The starting design is a 63-residue minibinder that lays its first helix, a loop and the adjoining strands against a membrane protein from Fastidiosibacteraceae. The target sequence may represent just one domain of that protein.

Target: MQLEHEKQDTPIFVKHYKSSELTLSQQTFSHSVIITPEKIINNNWGIKSIDELNLDTIEALIELDAHIYLLGTGATSQIPPQEIIIAFARLGKSIDFMDSAAACRTFNILANEGRRVAAAIIV

Starting design: MSEEEEEEENEYLESKFVIALVLFFDRLFGDDYEIRREGDTYYVTLPSGEVLPFRFPRRRRSQ

In silico complex, binder last:
């Protein structure tokens, strides 16, 4: 999947995604990341699959002050562990999960609209 | 109810509207479609070149 920047006006956006690699506006990563339109929150988020999610590994995302929290679950859409969903709910937050390609597209659209969005993308 | 609360609700609902559009068209066409926004309307360009409009129903004050 390739995402063009011509209509993107934020410091961080996704230029290209595929199952082994993610290219952001500034550089390419071969691992999972946590991002906002203004900055990379965690450029070495050390998980490779949804099964590695727990309260400790999601902390950097859940602590952000955003309106929309996106979780890209990898090459296919998967449901995160229930404890993740419950943790967000306890804070009055909801997390939207989808495969990582969809998360990248959604992130770019919302970022370009000026929305407070945060995304954790499994690569 | 305040105008600020209404604006925040619209921003949230519009974000969910975008998520729904992406999820729907992603399942139909993978990454072979485009979305652009103009005002309250999202235009989805299909692989065929056909453009479909989806207008976000922005909630207004009920006063």
């Amino acid at each position: 999947m390739q995402l063009e920047h011509e209509k993107q006006d934020t410091p961080i956006f996704v230029k290209h995604y595929k199952s082994s690699e993610l290219t952001l506006s500034q550089q390419t990563f071969s691992h999972s990341v946590i991002i906002t339109p203004e900055k990379i929150i965690n450029n070495n988020w050390g998980i490779k699959s949804i099964d590695e999610l727990n309260l400790d590994t999601i902390e950097a995302l859940i602590e952000l002050d955003a309106h929309i929290y996106l979780l890209g679950t990898g090459a296919t859409s998967q449901i995160p562990p229930q404890e993740i969903i419950i943790a967000f709910a306890r804070l009055g937050k909801s997390i939207d999960f989808m495969d990582s390609a969809a998360a990248c597209r959604t992130f770019n659209i919302l970022a370009n609209e000026g929305r407070r969005v945060a995304a954790a993308i499994i690569v | 109810m305040s105008e600020e609360e209404e604006e925040e609700e619209n921003e949230y609902l519009e974000s969910k509207f975008v998520i729904a559009l992406v999820l729907f068209f992603d399942r139909l066409f993978g990454d072979d479609y485009e979305i652009r926004r103009e005002g309250d309307t999202y235009y989805v360009t299909l692989p065929s070149g056909e453009v479909l409009p989806f207008r976000f129903p922005r909630r207004r004050r009920s006063q």

All structures and binding outcomes described here are computed predictions, not measurements.

Along the binder's helix, Y12, S15, V18, I19, V22 and L23 cover a largely hydrophobic target surface that includes I68, L70, M98, A102, I109 and L110. Charged pairs border this patch: binder E11 and E14 form salt bridges with target R115, and binder K16 with target D96. Beyond the helix, the binder's loop residues D31 and Y33 hydrogen-bond to target R105, while its strands place I35 against target I109, and R37 and Y42 against target E113. Each trial changes the best binder so far, called the parent, and is compared with it.

Trial 1 changes R to T at position 27, and the variant ranks far worse. In the parent, this helix residue makes no persistent contact with the target, yet with threonine the binder can no longer be placed with confidence. The contacts do not explain this. Threonine branches at its beta carbon and suits a helix less well than arginine, so the cost may lie in the binder's own fold.

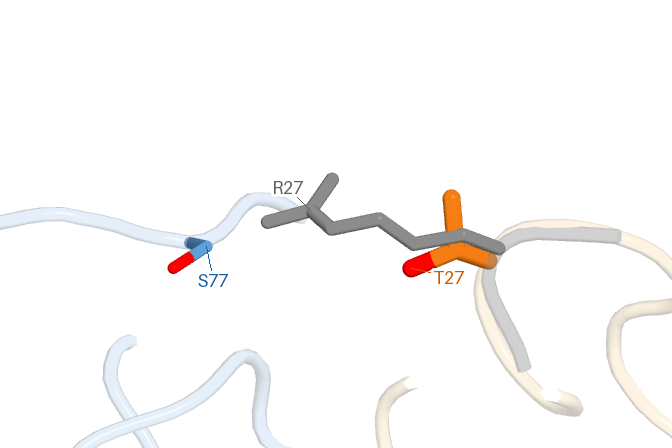
R to T at position 27, overlaid on the parent's pose near target S77, with the old side chain gray, the new one orange and the target blue. The close-ups each come from a single predicted structure, whose polar contacts are dashed; only those that persist from model to model count as bonds in the text.

In trial 2, V to T at position 22 is predicted to weaken binding greatly. Binder V22 sits on the helix, packed against target A102 and R105, and the variant has no reliable bound pose. Threonine has nearly the shape of valine but replaces a methyl group with a hydroxyl. The likely problem is therefore polarity, since burying a hydroxyl is costly unless it finds a hydrogen-bonding partner.

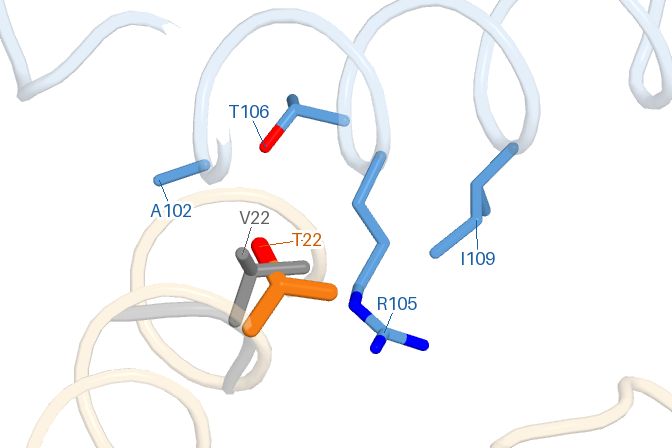
V to T at position 22, overlaid on the parent's pose, with target A102, R105, T106 and I109.

Trial 3, R to H at position 37, ranks lower than the parent. Binder R37, on the first strand, rests against target E113 with its positive charge close to target R115. Histidine keeps the packing and removes that pairing of like charges, but the hydrogen bonds from binder Y12 to target S94 and from the binder's D31 backbone to target R105 disappear. A long, positive side chain may suit the acidic E113 better, even with another arginine nearby.

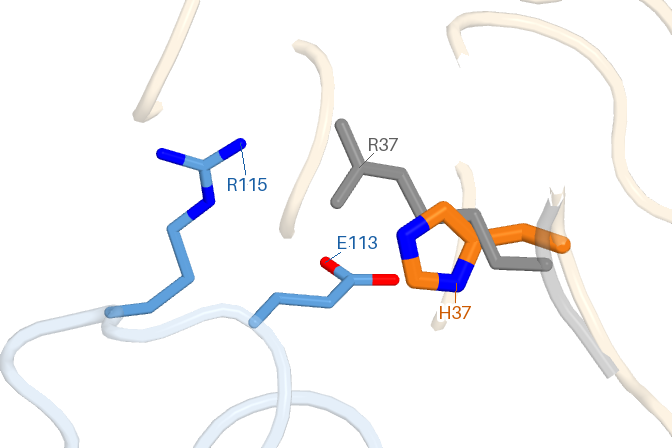
R to H at position 37, with target E113 and R115.

Trial 4 combines V to N at position 18 with V to I at position 22, and the pair is predicted to be strongly deleterious. These valines lie a helical turn apart, V18 against target I109 and L110, and V22 against target A102 and R105. No dependable pose emerges for the variant. Asparagine would bring a polar amide to a hydrophobic surface, and isoleucine would add bulk where space may be tight. Either or both could be responsible.

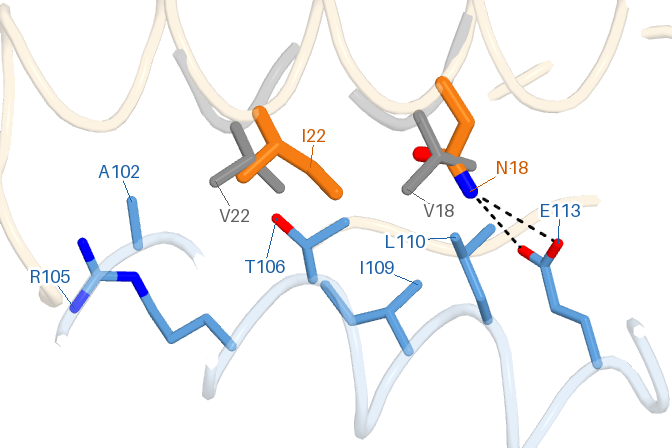
V to N at position 18 and V to I at position 22, with target A102, R105, T106, I109, L110 and E113.

With I to V at position 19, trial 5 ranks worse. From the middle of the helix's binding face, I19 reaches target L70 and D96. Valine, shorter by a carbon, still touches D96 but loses L70. Nearby, binder V22 gains contact with target T106 while binder Y12 comes off target I68. The extra reach of isoleucine seems to help fill this part of the hydrophobic patch.

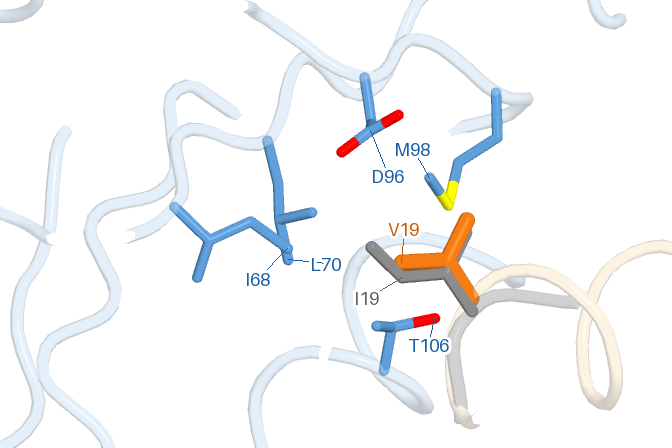
I to V at position 19, with target I68, L70, D96, M98 and T106.

Trial 6 makes two helix changes, Y to L at position 12 and R to N at position 27, and ranks far lower. Binder Y12 lies against target I68 and hydrogen-bonds to target S94, whereas R27 has no stable partner on the target. The variant's placement is too uncertain to assign contacts. Leucine lacks tyrosine's ring and hydroxyl, but replacing R27 alone is already very costly in trial 1, and asparagine is also a poor helix former, so the loss cannot be pinned on position 12.

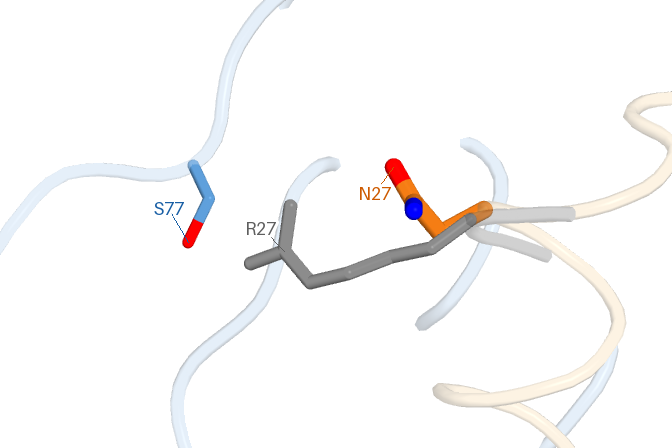
R to N at position 27, overlaid on the parent's pose near target S77.

In trial 7, K to I at position 16 is predicted to weaken binding sharply. The lysine extends from the helix to form a salt bridge with target D96. Isoleucine only grazes target I68 and D96, and binder Y12 loses its hydrogen bond to target S94. The aspartate apparently needs a positive partner once the helix lies over it, and a hydrophobic side chain offers little in exchange.

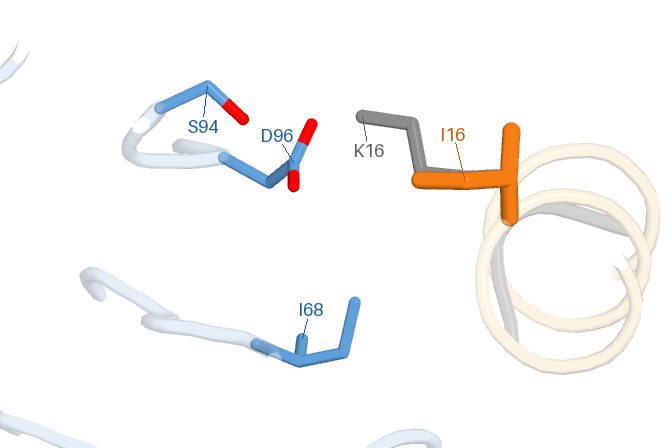
K to I at position 16, with target I68, S94 and D96.

Trial 8 pairs E to Y at position 11 with E to N at position 34, and the result ranks worse. On the helix, tyrosine keeps the packing against target R115, adds target H67 and hydrogen-bonds to the backbone of target R116, but it gives up the salt bridge to R115. On the first strand, E34 lightly touches target R105, while asparagine makes no lasting contact. Both changes remove a negative charge near a target arginine, which may outweigh the new contacts, though their effects cannot be separated.

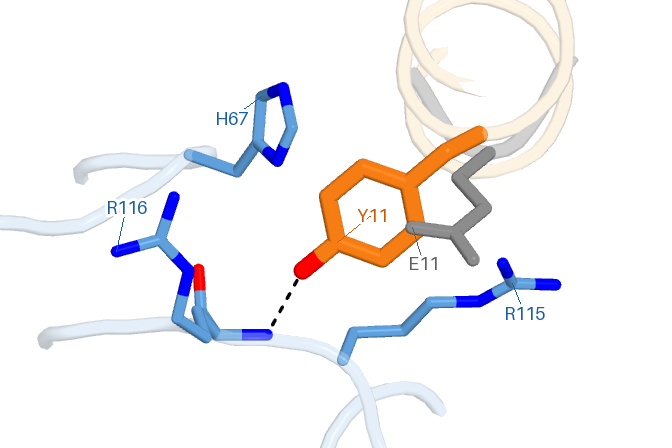
E to Y at position 11, with target H67, R115 and R116.

The change in trial 9, E to R at position 14, is predicted to be neutral. In the parent's helix, E14 forms a salt bridge with target R115 but also lies near the negative target E113. Arginine reverses the problem by putting a positive charge near R115. Meanwhile, binder R37 gains a salt bridge with target E113 and no longer crowds R115. The gains and losses plausibly cancel, and the starting design remains the parent.

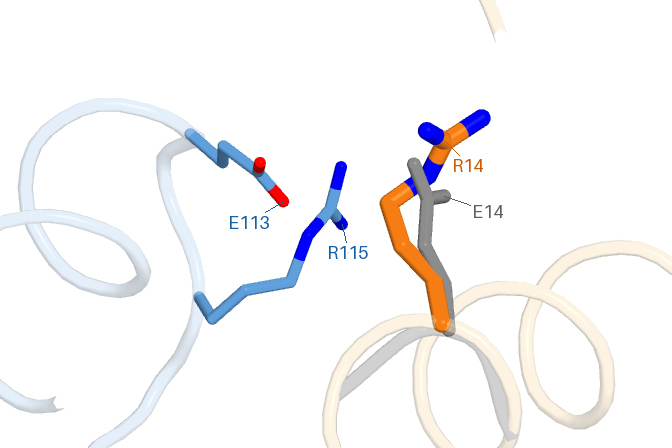
E to R at position 14, with target E113 and R115.

Trial 10 changes R to Y at position 36 and ranks about level with the parent. The arginine, on the first strand, has no consistent target contact. Tyrosine reaches target H5, and binder E34 gains a salt bridge with target R105. These additions at the edge of the interface seem to bring little net benefit, and the change is not kept.

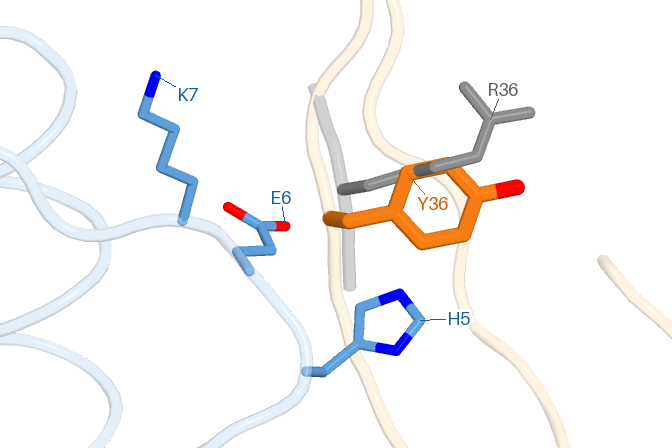
R to Y at position 36, with target H5, E6 and K7.

In trial 11, V to Y at position 22 and R to W at position 27 together rank far worse. The parent's packing of V22 against target A102 and R105 gives way to a complex that cannot be modelled confidently. A tyrosine ring may be too large where the binder and target helices approach each other. However, the variant also loses R27, which could account for the drop by itself.

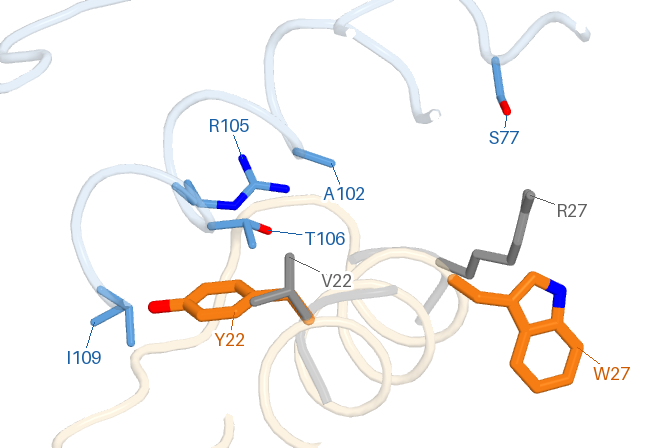
V to Y at position 22 and R to W at position 27, with target S77, A102, R105, T106 and I109.

Trial 12, L to I at position 23, ranks better. Both side chains pack from the helix against target M98, so the contact stays hydrophobic while the branch point moves. Binder D26 now rests on target A102, and the binder's D31 backbone loses its hydrogen bond to target R105. Isoleucine may let this end of the helix settle more favorably, although the contacts give only a partial explanation. This variant becomes the parent.

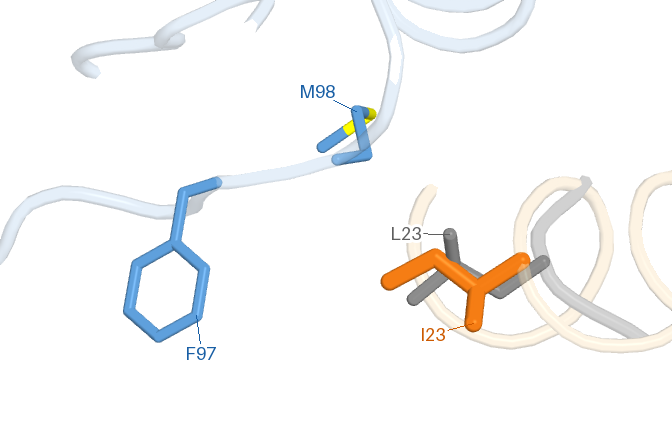
L to I at position 23, with target F97 and M98.

Trial 13 introduces V to F at position 22 and I to A at position 35, which together are predicted to weaken binding severely. In the parent, V22 meets target A102 and R105, and I35 on the first strand covers target I109. The variant finds no convincing bound arrangement. Phenylalanine could overfill one site while alanine leaves a gap at the other, but neither change is tested alone.

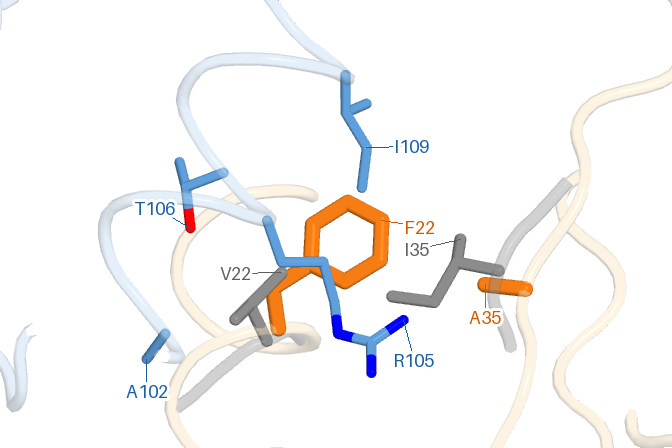
V to F at position 22 and I to A at position 35, overlaid on the parent's pose, with target A102, R105, T106 and I109.

In trial 14, I to L at position 23 and E to M at position 50 leave the ranking essentially unchanged. The restored leucine contacts target M98, as isoleucine does, and position 50 on the third strand has no regular target contact with either side chain. Given trial 12, the reversal might be expected to cost something. Methionine may compensate indirectly, or the preference for isoleucine may be modest. The parent keeps I23 and E50.

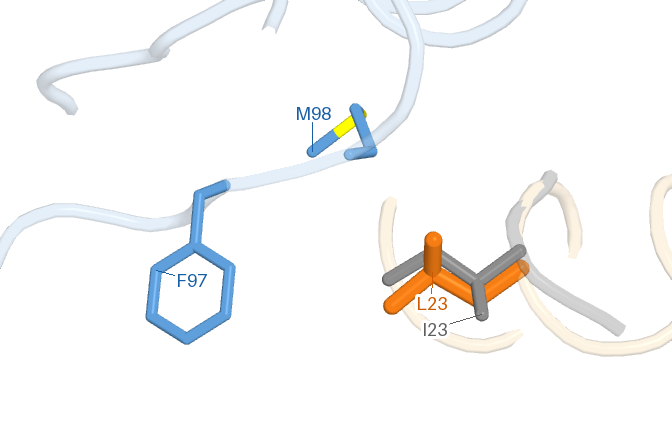
I to L at position 23, with target F97 and M98.

Trial 15 changes E to Q at position 14 and is predicted to strengthen binding. Glutamine replaces the salt bridge to target R115 with a hydrogen bond and removes the negative charge beside target E113. Elsewhere, binder I19 gains contact with target I68, the binder's D31 backbone regains its bond to target R105, and binder R37 and R58 no longer lie close to target R115. Glutamate and arginine each meet a like charge at this position, so a neutral amide probably does better by bonding without repelling either neighbor. Q14 is carried forward with I23.

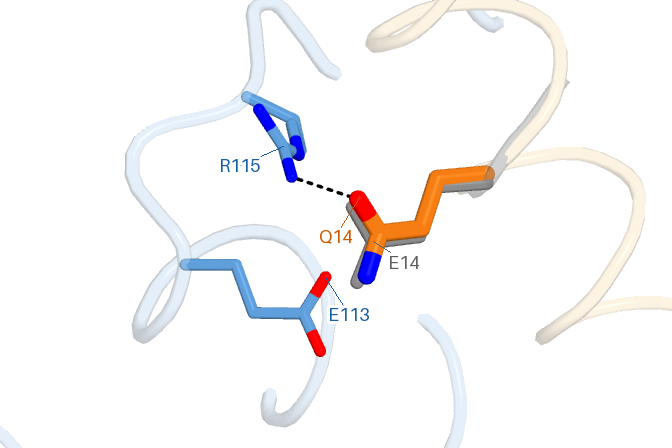
E to Q at position 14, with target E113 and R115.

With E to L at position 6 and D to S at position 26, trial 16 ranks higher. Position 6, early in the helix, makes no sustained target contact before or after. Binder D26 packs against target A102 but sits near the negative target D99, while serine only brushes A102 and carries no charge. Relief of that repulsion is a plausible reason for the gain, though leucine could also contribute through helix stability or overall charge. Both changes enter the parent.

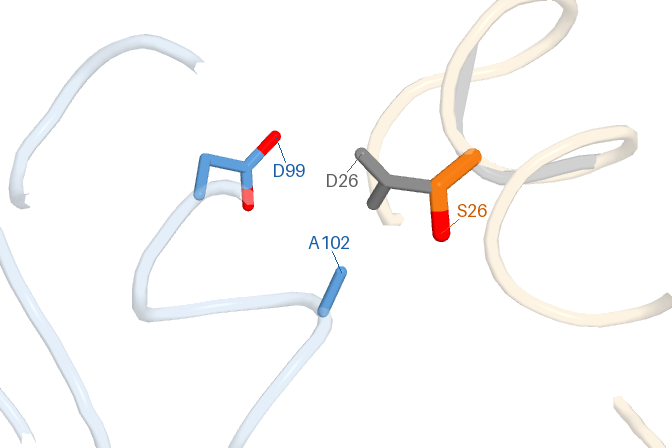
D to S at position 26, with target D99 and A102.

Trial 17 combines E to D at position 11 with V to Q at position 18, and it ranks far lower. Aspartate preserves both the packing and the salt bridge with target R115. Glutamine still touches target I109 but loses valine's contact with L110. Binder I19 gains target T106, but binder I35 leaves target I109, and binder D31 and E34 lose their backbone hydrogen bond and salt bridge to target R105. The pattern suggests that a longer, polar residue at position 18 disturbs the neighboring loop and strand, although an effect of D11 cannot be excluded. Neither change is kept.

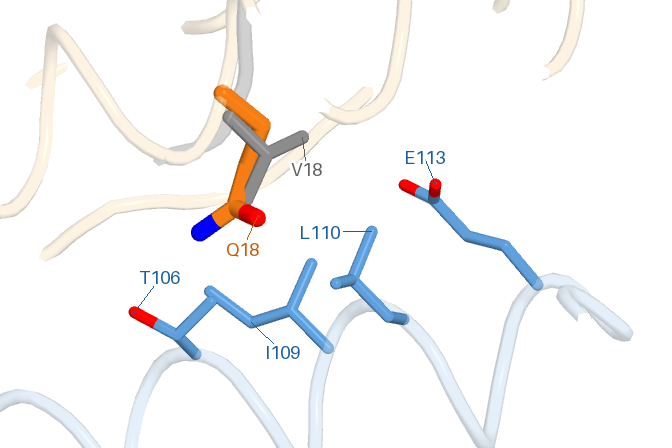
V to Q at position 18, with target T106, I109, L110 and E113.

The best design overall is the one from trial 16, which ranks far better than the start and has a confidently predicted interface. It carries E to L at position 6, E to Q at position 14, L to I at position 23 and D to S at position 26.

Final design: MSEEELEEENEYLQSKFVIALVIFFSRLFGDDYEIRREGDTYYVTLPSGEVLPFRFPRRRRSQ

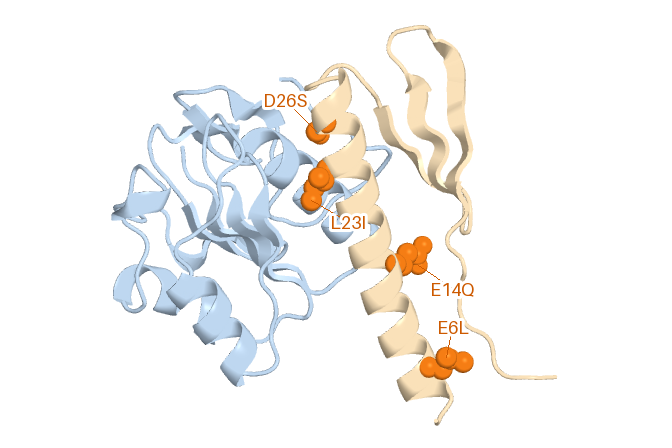
The whole final complex, with the target pale blue, the binder pale orange and the side chains that differ from the start as orange spheres.

Against this target, the predictions favor a helix with a closely fitted aliphatic face. That means valine at binder position 18 against target I109 and L110, isoleucine at 19 to reach target L70, valine at 22 against target A102 and R105, and isoleucine at 23 on target M98, with leucine a workable alternative. Shortening residue 19 is unfavorable. Every variant with a larger or more polar residue at 18 or 22 ranks far lower, though only threonine at 22 is tested alone.

Around that face, the predictions favor charges matched to all their neighbors: lysine at binder position 16 for target D96, probably an acid at 11 for target R115, and arginine over histidine at 37 beside target E113. Position 14, near both E113 and R115, does best with a neutral amide, and position 26 may be better uncharged beside target D99. The best design also retains binder Y12 on target I68, binder D31, Y33 and E34 around target R105, binder I35 on target I109 and binder Y42 on target E113, although their separate contributions are untested. Extra peripheral contacts do not by themselves improve the ranking. Nor does a lack of contacts make a residue free to change: the predictions favor keeping binder R27, since every variant without it ranks far worse.